The surface that this nanobody covered on its target, a MazF family transcriptional regulator from Bacillota, was built from several strands and the loops beside them. The strands supplied a patch of hydrophobic side chains, and around it lay lysines, a glutamate and stretches of backbone available for hydrogen bonding. All structures and binding outcomes described here were computed, not measured.

The target sequence was: MYNQGDIVLIPVPFSDLTNRKQRPVLIISNDDYNKITEDIVVVAITSQLRDLDYSVVIEGTNLEEGTLKTTSAVRADKVYTLSKNIVRKKFGRVNAEVIHDIQSKLNALKRGTRGSEL

The starting nanobody sequence was: QVQLQESGGGLVQPGGSLRLSCAASGFTFSNYIMSWVRQAPGEGREWVSDINNDGSFTYYADSVKGRFTIARDNVKNTLYLLMDSLKSDDTAVYYCARLELDADSDGFRAYWGQGTQVTVSS

Folding the sequences together gives this model.
Amino acid sequence: MYNQGDIVLIPVPFSDLTNRKQRPVLIISNDDYNKITEDIVVVAITSQLRDLDYSVVIEGTNLEEGTLKTTSAVRADKVYTLSKNIVRKKFGRVNAEVIHDIQSKLNALKRGTRGSEL
Amino acid sequence: QVQLQESGGGLVQPGGSLRLSCAASGFTFSNYIMSWVRQAPGEGREWVSDINNDGSFTYYADSVKGRFTIARDNVKNTLYLLMDSLKSDDTAVYYCARLELDADSDGFRAYWGQGTQVTVSS
Repeated sequence: MYNQGDIVLIPVPFSDLTNRKQRPVLIISNDDYNKITEDIVVVAITSQLRDLDYSVVIEGTNLEEGTLKTTSAVRADKVYTLSKNIVRKKFGRVNAEVIHDIQSKLNALKRGTRGSEL
Repeated sequence: QVQLQESGGGLVQPGGSLRLSCAASGFTFSNYIMSWVRQAPGEGREWVSDINNDGSFTYYADSVKGRFTIARDNVKNTLYLLMDSLKSDDTAVYYCARLELDADSDGFRAYWGQGTQVTVSS
């Protein structure tokens, strides 16, 4: 069972088939959606701390479950809808603050930086 | 230094039971997701079961679901695998593993124990 806020491992992005590796993603779809459908909606996690306008930086203290090797960024601008069938392992869980921050970054992505100012 | 020491393996007949233990030291055990992984002769490693920090969430591979139980004791810093209804296909070296999320590598990093042999034969 997968819940909003879970960190799971998935195969490398679909266009890269040269080496099958795993990548962490954060489940952002709500628990009702995840229960009803065969899909989840996720955002990417990376240790690259560049271009962070639409990212939430996380550290070990931001995890309710699991341990983080190094400070990482949750990329609200890297959104995917994926089948539950491709999930390789549940690896952790973020706290509610991270979820709220990601929701804010998703809203900013939709509206643009500083909203409608010209 | 991080140490994981498995024990409790041995020879058992089909339908039998074993309890594996993994004694952990050199790190804060309760901060880590822990796993059991097995490797049969001539085979790759198979992830058997996972348990989160406080034991409130567990995962089992389909091949062992309903027969194996993972548990942890965060006071004794020990991980357990209770194996019931053992089959010849369960013959393998069983490893305890400590996991960390690692966004740059293979998604995680594992520290492995030495392993304990389980042999199920008639």

Residues are numbered sequentially along each chain, not by an antibody scheme. In the starting model, the binder's CDR3 lay across the hydrophobic patch, which included target I7, L9, P24 and F91. CDR1 met target G66, T67 and F91, while CDR2 reached target E65, G66, K89 and K90. Each candidate made one change to the best design so far and was compared with it.

The first candidate carried R109S in CDR3, and its predicted binding was stronger than that of the starting design. The arginine had rested against target K69, placing two positive charges close together. Serine formed a hydrogen bond with that lysine instead, so the gain probably came from trading repulsion for a favorable polar contact. R109S was carried forward.

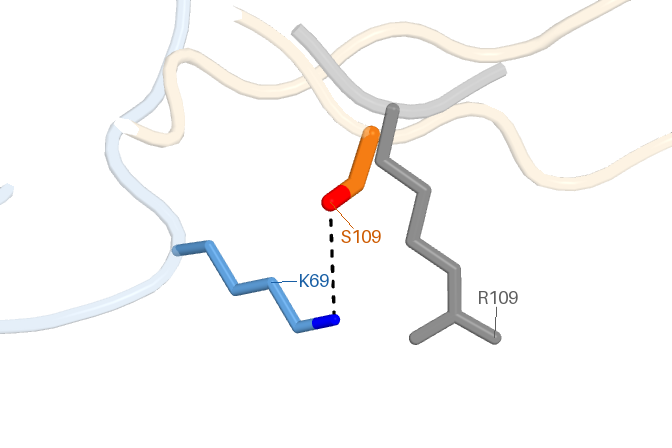
R109S is shown beside target K69, with the old side chain in gray, the new one in orange and the target in blue. In every panel, a dashed line is a polar contact in that particular model; only those that persist from model to model count as bonds in the text.

When A110D was applied to the next CDR3 position, binding was predicted to weaken sharply. The alanine had made no consistent contact with the target, and the variant could not be placed reliably, so contacts did not explain the loss. A new charge at the base of CDR3 may have disturbed the loop. Alanine stayed.

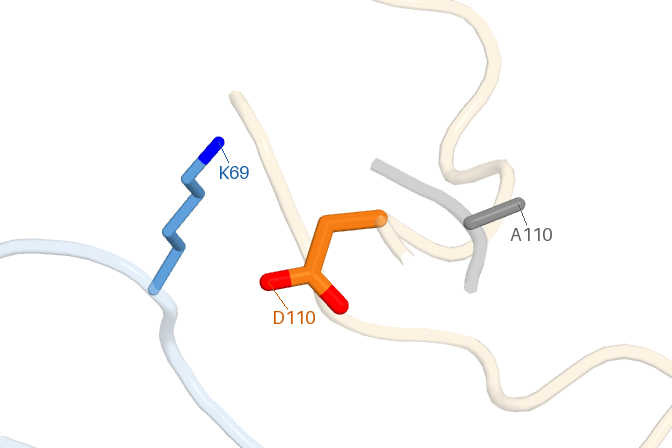
A110D is shown near target K69, with the variant laid onto the earlier design's pose.

Scoring G107K, also in CDR3, suggested much poorer binding. The glycine had only grazed target L9, Q22 and P24, and with lysine no dependable bound arrangement emerged. Glycine fits tight spaces and allows backbone angles that other residues resist, and either property could have mattered here. The change was dropped.

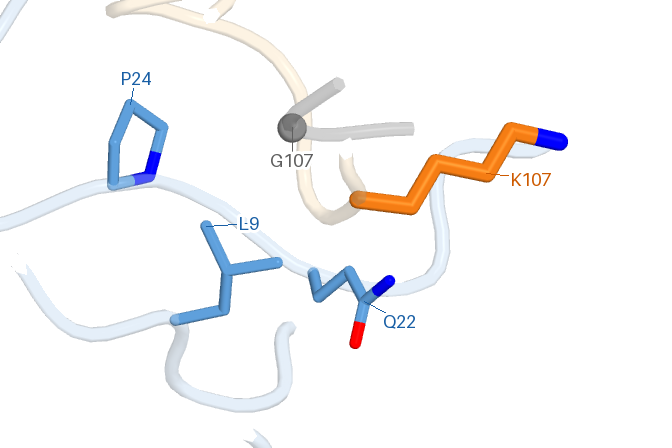
G107K is overlaid on the earlier design's pose beside target L9, Q22 and P24.

The F108W candidate was predicted to bind more weakly than the best design so far. This CDR3 phenylalanine had lain against target L9 and F91, and tryptophan touched the same residues. The contacts gave no clear reason for the decline, although the larger ring may have fitted less comfortably. Phenylalanine was retained.

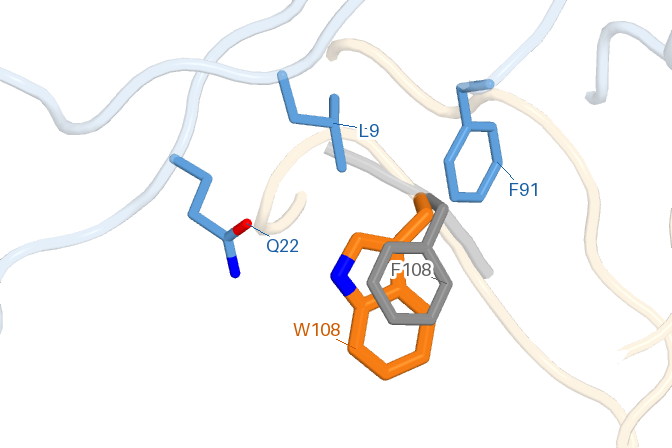
F108W is shown with target L9, Q22 and F91.

With N52R applied in CDR2, binding was expected to remain about the same. The asparagine's hydrogen bond to target E65 gave way to packing and a salt bridge with that glutamate. However, binder D54 now also sat near target E65, and repulsion between these acids may have offset the new attraction. The change was not adopted.

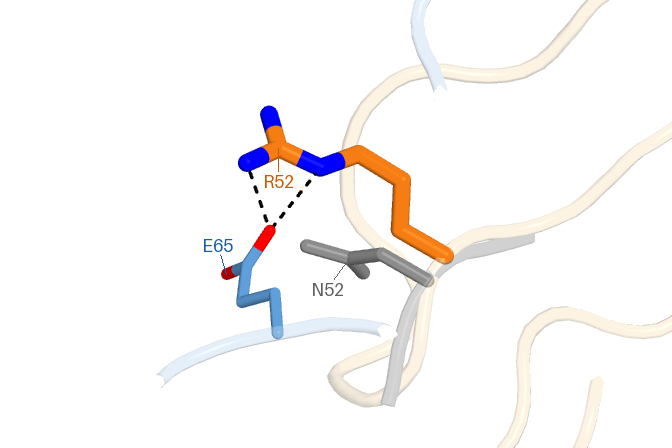
N52R appears next to target E65.

Scoring L99V in CDR3 suggested essentially unchanged binding. Valine, though shorter than leucine, still reached target F91. Elsewhere, binder Y59 gained contacts with target K89 and K90, while binder F108 left target L9 and binder S109 lost its hydrogen bond to target K69. These shifts may have roughly cancelled, and leucine stayed.

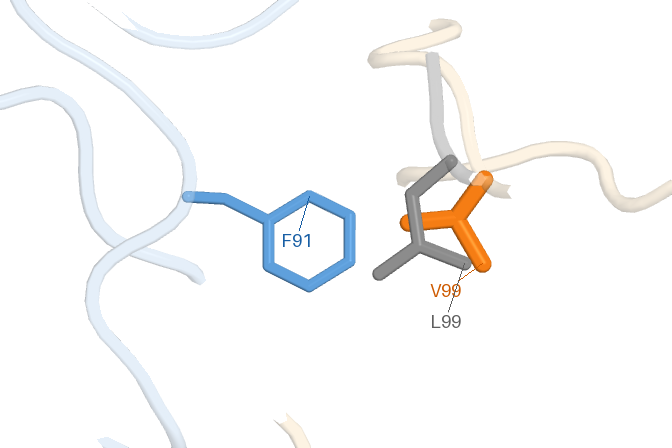
L99V is drawn with target F91.

For the S105P candidate, modelled binding was weaker than that of the best design so far. The CDR3 serine had merely brushed target Q22, and proline made no lasting contact, while binder F108 lost its packing against target L9. Proline restricts the backbone and removes an amide hydrogen, so it may have shifted the loop unfavorably. Serine was kept.

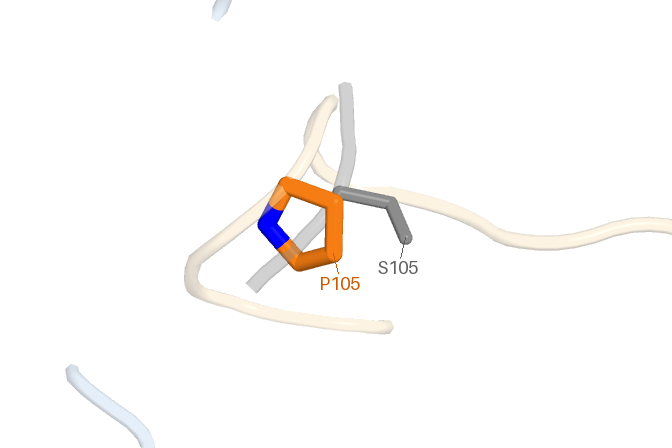
S105P is shown alone, with no target residue close enough to be drawn.

When D102W was introduced into CDR3, predicted binding fell steeply. The aspartate had lain against target K69 and formed a salt bridge with it, whereas the tryptophan variant found no convincing position on the target. Loss of the complementary charge, the added bulk or both could have been responsible. The change was rejected.

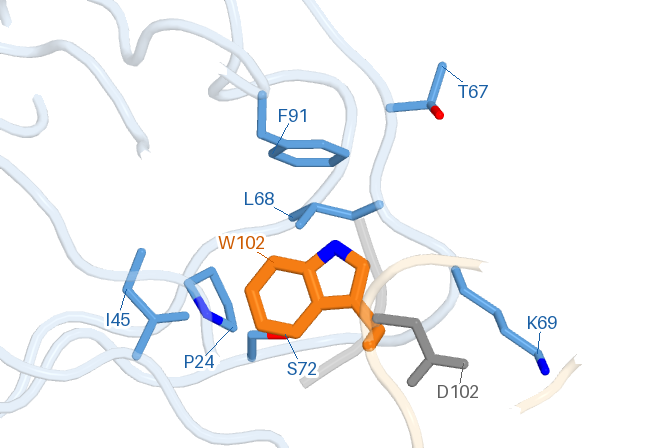
D102W is shown among target residues including P24, I45, K69 and F91.

Scoring F57L in CDR2 suggested binding on a par with the best design so far. Leucine leaned on target K90 as phenylalanine had, which implied that the lysine's hydrocarbon stem did not require an aromatic partner. Binder Y59 gained contacts with target K89 and K90, and binder S109 packed against target K69, but binder N52 lost its hydrogen bond to target E65 and binder F108 left target L9. With no net benefit, phenylalanine remained.

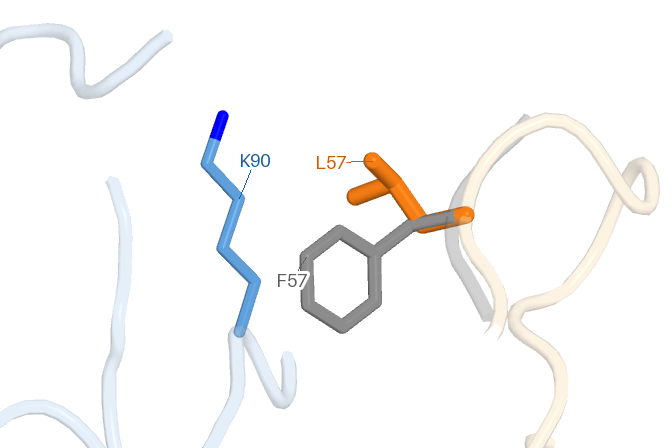
F57L is shown beside target K90, with the old binder laid onto the new pose.

The next candidate carried I33F in CDR1, and its predicted binding was far stronger than that of the best design so far. Isoleucine had touched target G66 and F91, and phenylalanine kept those partners while extending to target E65. Binder Y59 also settled against target K89 and hydrogen bonded to the backbone of target K90, although binder A103 and F108 lost their packing against target S47 and L9, respectively. A flat ring can lie close to the exposed backbone of a glycine while meeting another aromatic side chain, so better filling of this space was a likely explanation. I33F was carried forward alongside R109S.

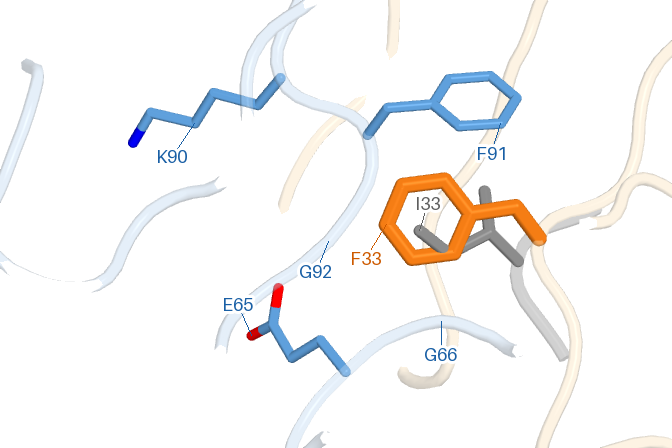
I33F is shown with target E65, G66, K90, F91 and G92.

When F33P was applied to that new design, binding was predicted to weaken greatly. Proline still touched target F91 but no longer reached target E65 or G66, and binder N53 lost its contacts with that same loop. Binder D50 gained packing against target K89, apparently too little to make up for the missing aromatic ring. Phenylalanine stayed.

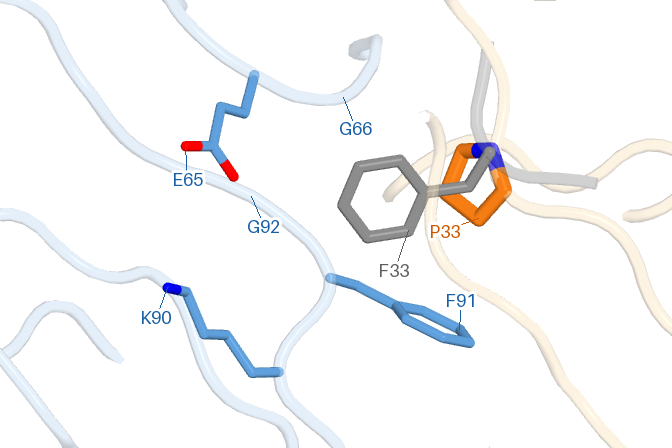
F33P is drawn with target E65, G66, K90, F91 and G92.

Scoring L101W in CDR3 suggested much poorer binding. Leucine had nestled among target I7, P24, L68 and F91 while its backbone hydrogen bonded to the backbone of target T67 and K69. The tryptophan variant could not be positioned with confidence. Its rigid double ring was probably too large for this hydrophobic pocket, and the change was discarded.

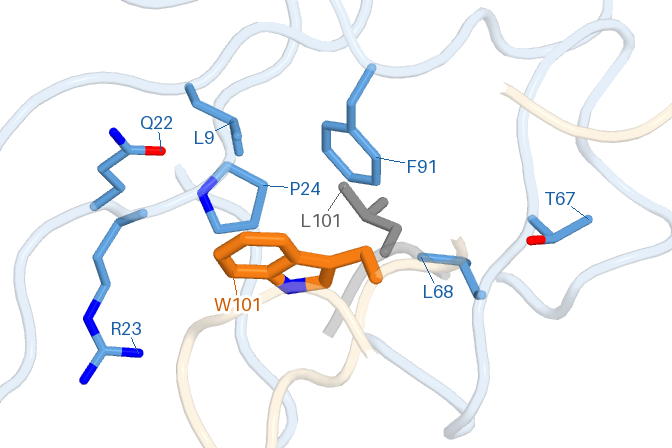
L101W appears among target residues including L9, P24, L68 and F91.

The F33W candidate had far weaker computed binding than the best design so far. Tryptophan preserved the CDR1 contacts with target E65, G66 and F91 and spread onto target K90 and G92. At the same time, binder F57 lost target K90, and binder Y59 lost both target K89 and K90. The larger ring seemed to have gained its contacts at the expense of its CDR2 neighbors, so a residue that touched more of the target did not make a better interface. It was not kept.

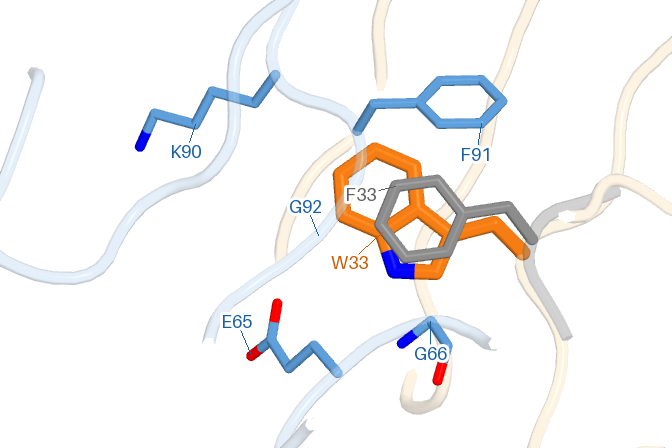
F33W is shown with target E65, G66, K90, F91 and G92.

With G107M applied in CDR3, binding was expected to drop sharply. In the best design so far, the glycine had formed a backbone hydrogen bond with the backbone of target Q22, and the methionine variant yielded no trustworthy complex. Since a neutral side chain fared as badly as lysine, limited room or backbone geometry was a likelier cause than charge. Glycine remained.

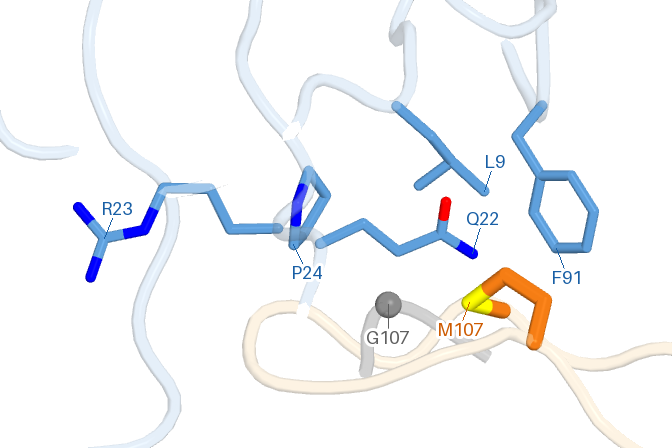
G107M is overlaid on the earlier design's pose near target L9, Q22, R23, P24 and F91.

Scoring F33N in CDR1 pointed to much poorer binding. Asparagine touched target F91 and hydrogen bonded to the backbone of target K90 and F91, but gave up target E65 and G66. As with proline, binder N53 also lost its hold on that loop, and other packing contacts shifted. The new hydrogen bonds apparently could not replace the broad surface of the ring, and the change was set aside.

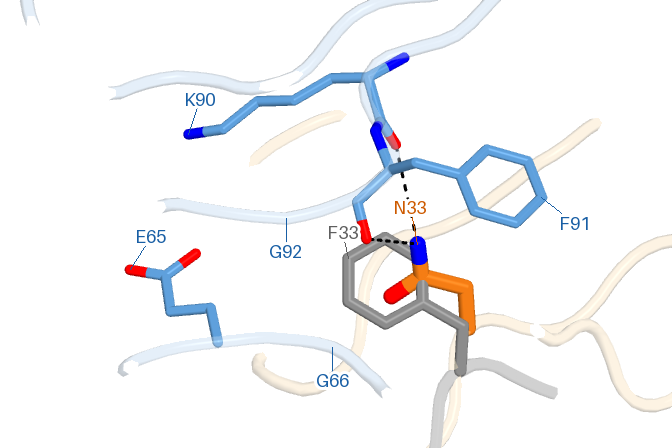
F33N appears beside target E65, G66, K90, F91 and G92.

For the L101Y candidate, predicted binding was far weaker than that of the best design so far. In place of the CDR3 leucine's fit among target I7, P24, L68 and F91, there was again no reliable bound model. Tyrosine and tryptophan are both longer and stiffer than leucine, which supported the inference that this pocket had little spare room. Leucine was retained.

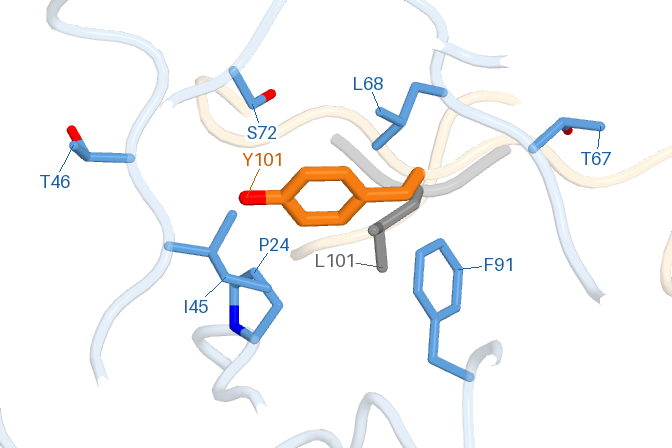
L101Y is shown among target residues including P24, I45, L68 and F91.

When N53P was applied in CDR2, binding was predicted to strengthen. Asparagine had rested against target E65 and hydrogen bonded to the backbone of target G66. Proline kept the packing and lost the hydrogen bond, while binder F33 gained contact with target G92. Proline may have steadied CDR2 in a shape that seated the nearby phenylalanine better, although the contacts alone did not establish this. N53P was carried forward with I33F and R109S.

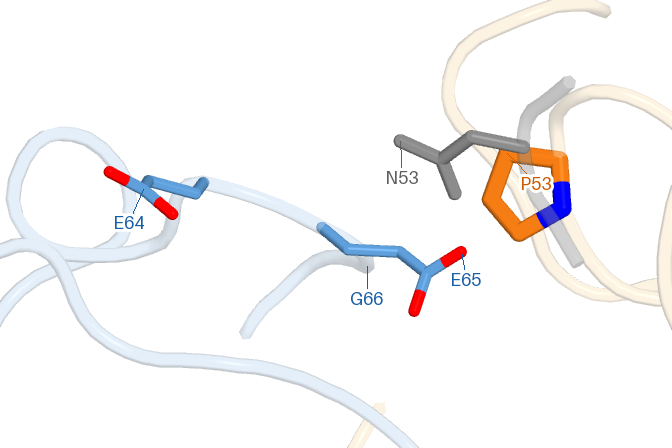
N53P is drawn with target E64, E65 and G66.

Scoring F33W again, now with binder P53 present, suggested poorer binding. The CDR1 phenylalanine had by this point covered target E65, G66, K90, F91 and G92. Tryptophan packed against only target K90 and F91, adding a hydrogen bond to the backbone of the latter. The penalty was smaller than before, but in both settings the larger ring appeared to fit less well. Phenylalanine stayed.

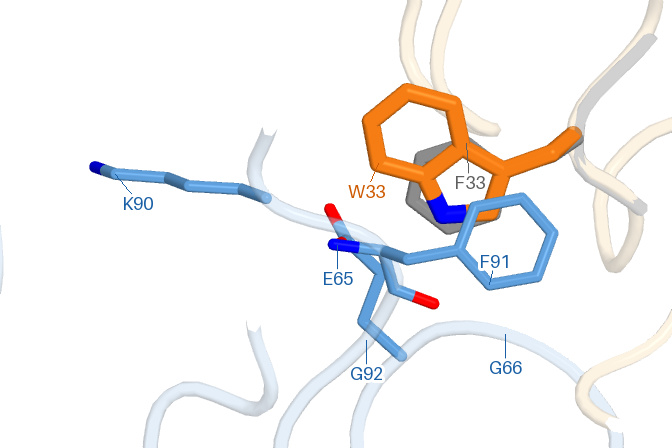
F33W is shown in the proline-containing design with target E65, G66, K90, F91 and G92.

The A103E candidate was modelled as binding more weakly than the best design so far. This CDR3 alanine had sat against target P24, I45 and T46, with its backbone hydrogen bonded to target R20. Glutamate gained hydrogen bonds to the backbone and side chain of target S47 but lost target I45 and R20. Those losses, and the cost of moving a charge from water onto a partly hydrophobic surface, probably outweighed the new bonds. Alanine was kept.

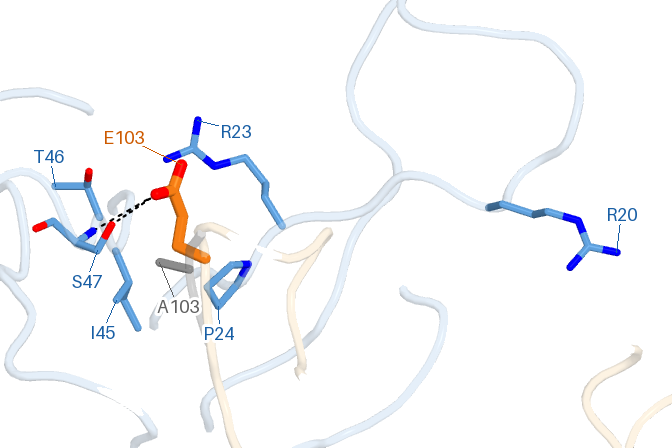
A103E is shown with target R20, R23, P24, I45, T46 and S47.

The best design overall combined I33F, N53P and R109S. It was predicted to bind far better than the starting nanobody, and its interface was modelled with confidence.

Its sequence was: QVQLQESGGGLVQPGGSLRLSCAASGFTFSNYFMSWVRQAPGEGREWVSDINPDGSFTYYADSVKGRFTIARDNVKNTLYLLMDSLKSDDTAVYYCARLELDADSDGFSAYWGQGTQVTVSS

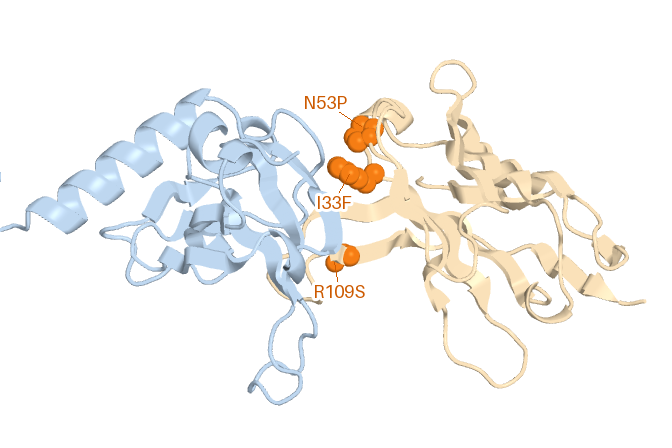
The whole final complex is shown with the target in pale blue, the binder in pale orange and the side chains from I33F, N53P and R109S as orange spheres.

Taken together, the predictions favored a binder that gathered well-fitted hydrophobic side chains around target F91. Binder position 33 did best with phenylalanine, which spanned the gap from target E65 and G66 to the strand bearing F91, while smaller, polar and larger residues all fared worse. Leucine was strongly preferred to large aromatics at binder position 101, and phenylalanine to tryptophan at 108. Binder positions 57 and 99 were more forgiving, each accepting a smaller hydrophobic residue.

Around that core, the predictions favored a small neutral residue over arginine at binder position 109 and aspartate over tryptophan at 102, both facing target K69. They also favored keeping binder G107, A103 and A110 small and uncharged. Proline suited binder position 53 but not 105, so any benefit of stiffening a loop seemed to depend on the site. The changes to avoid, by these predictions, were those that added bulk to the close-fitting CDR3 or gained hydrogen bonds at the cost of existing packing.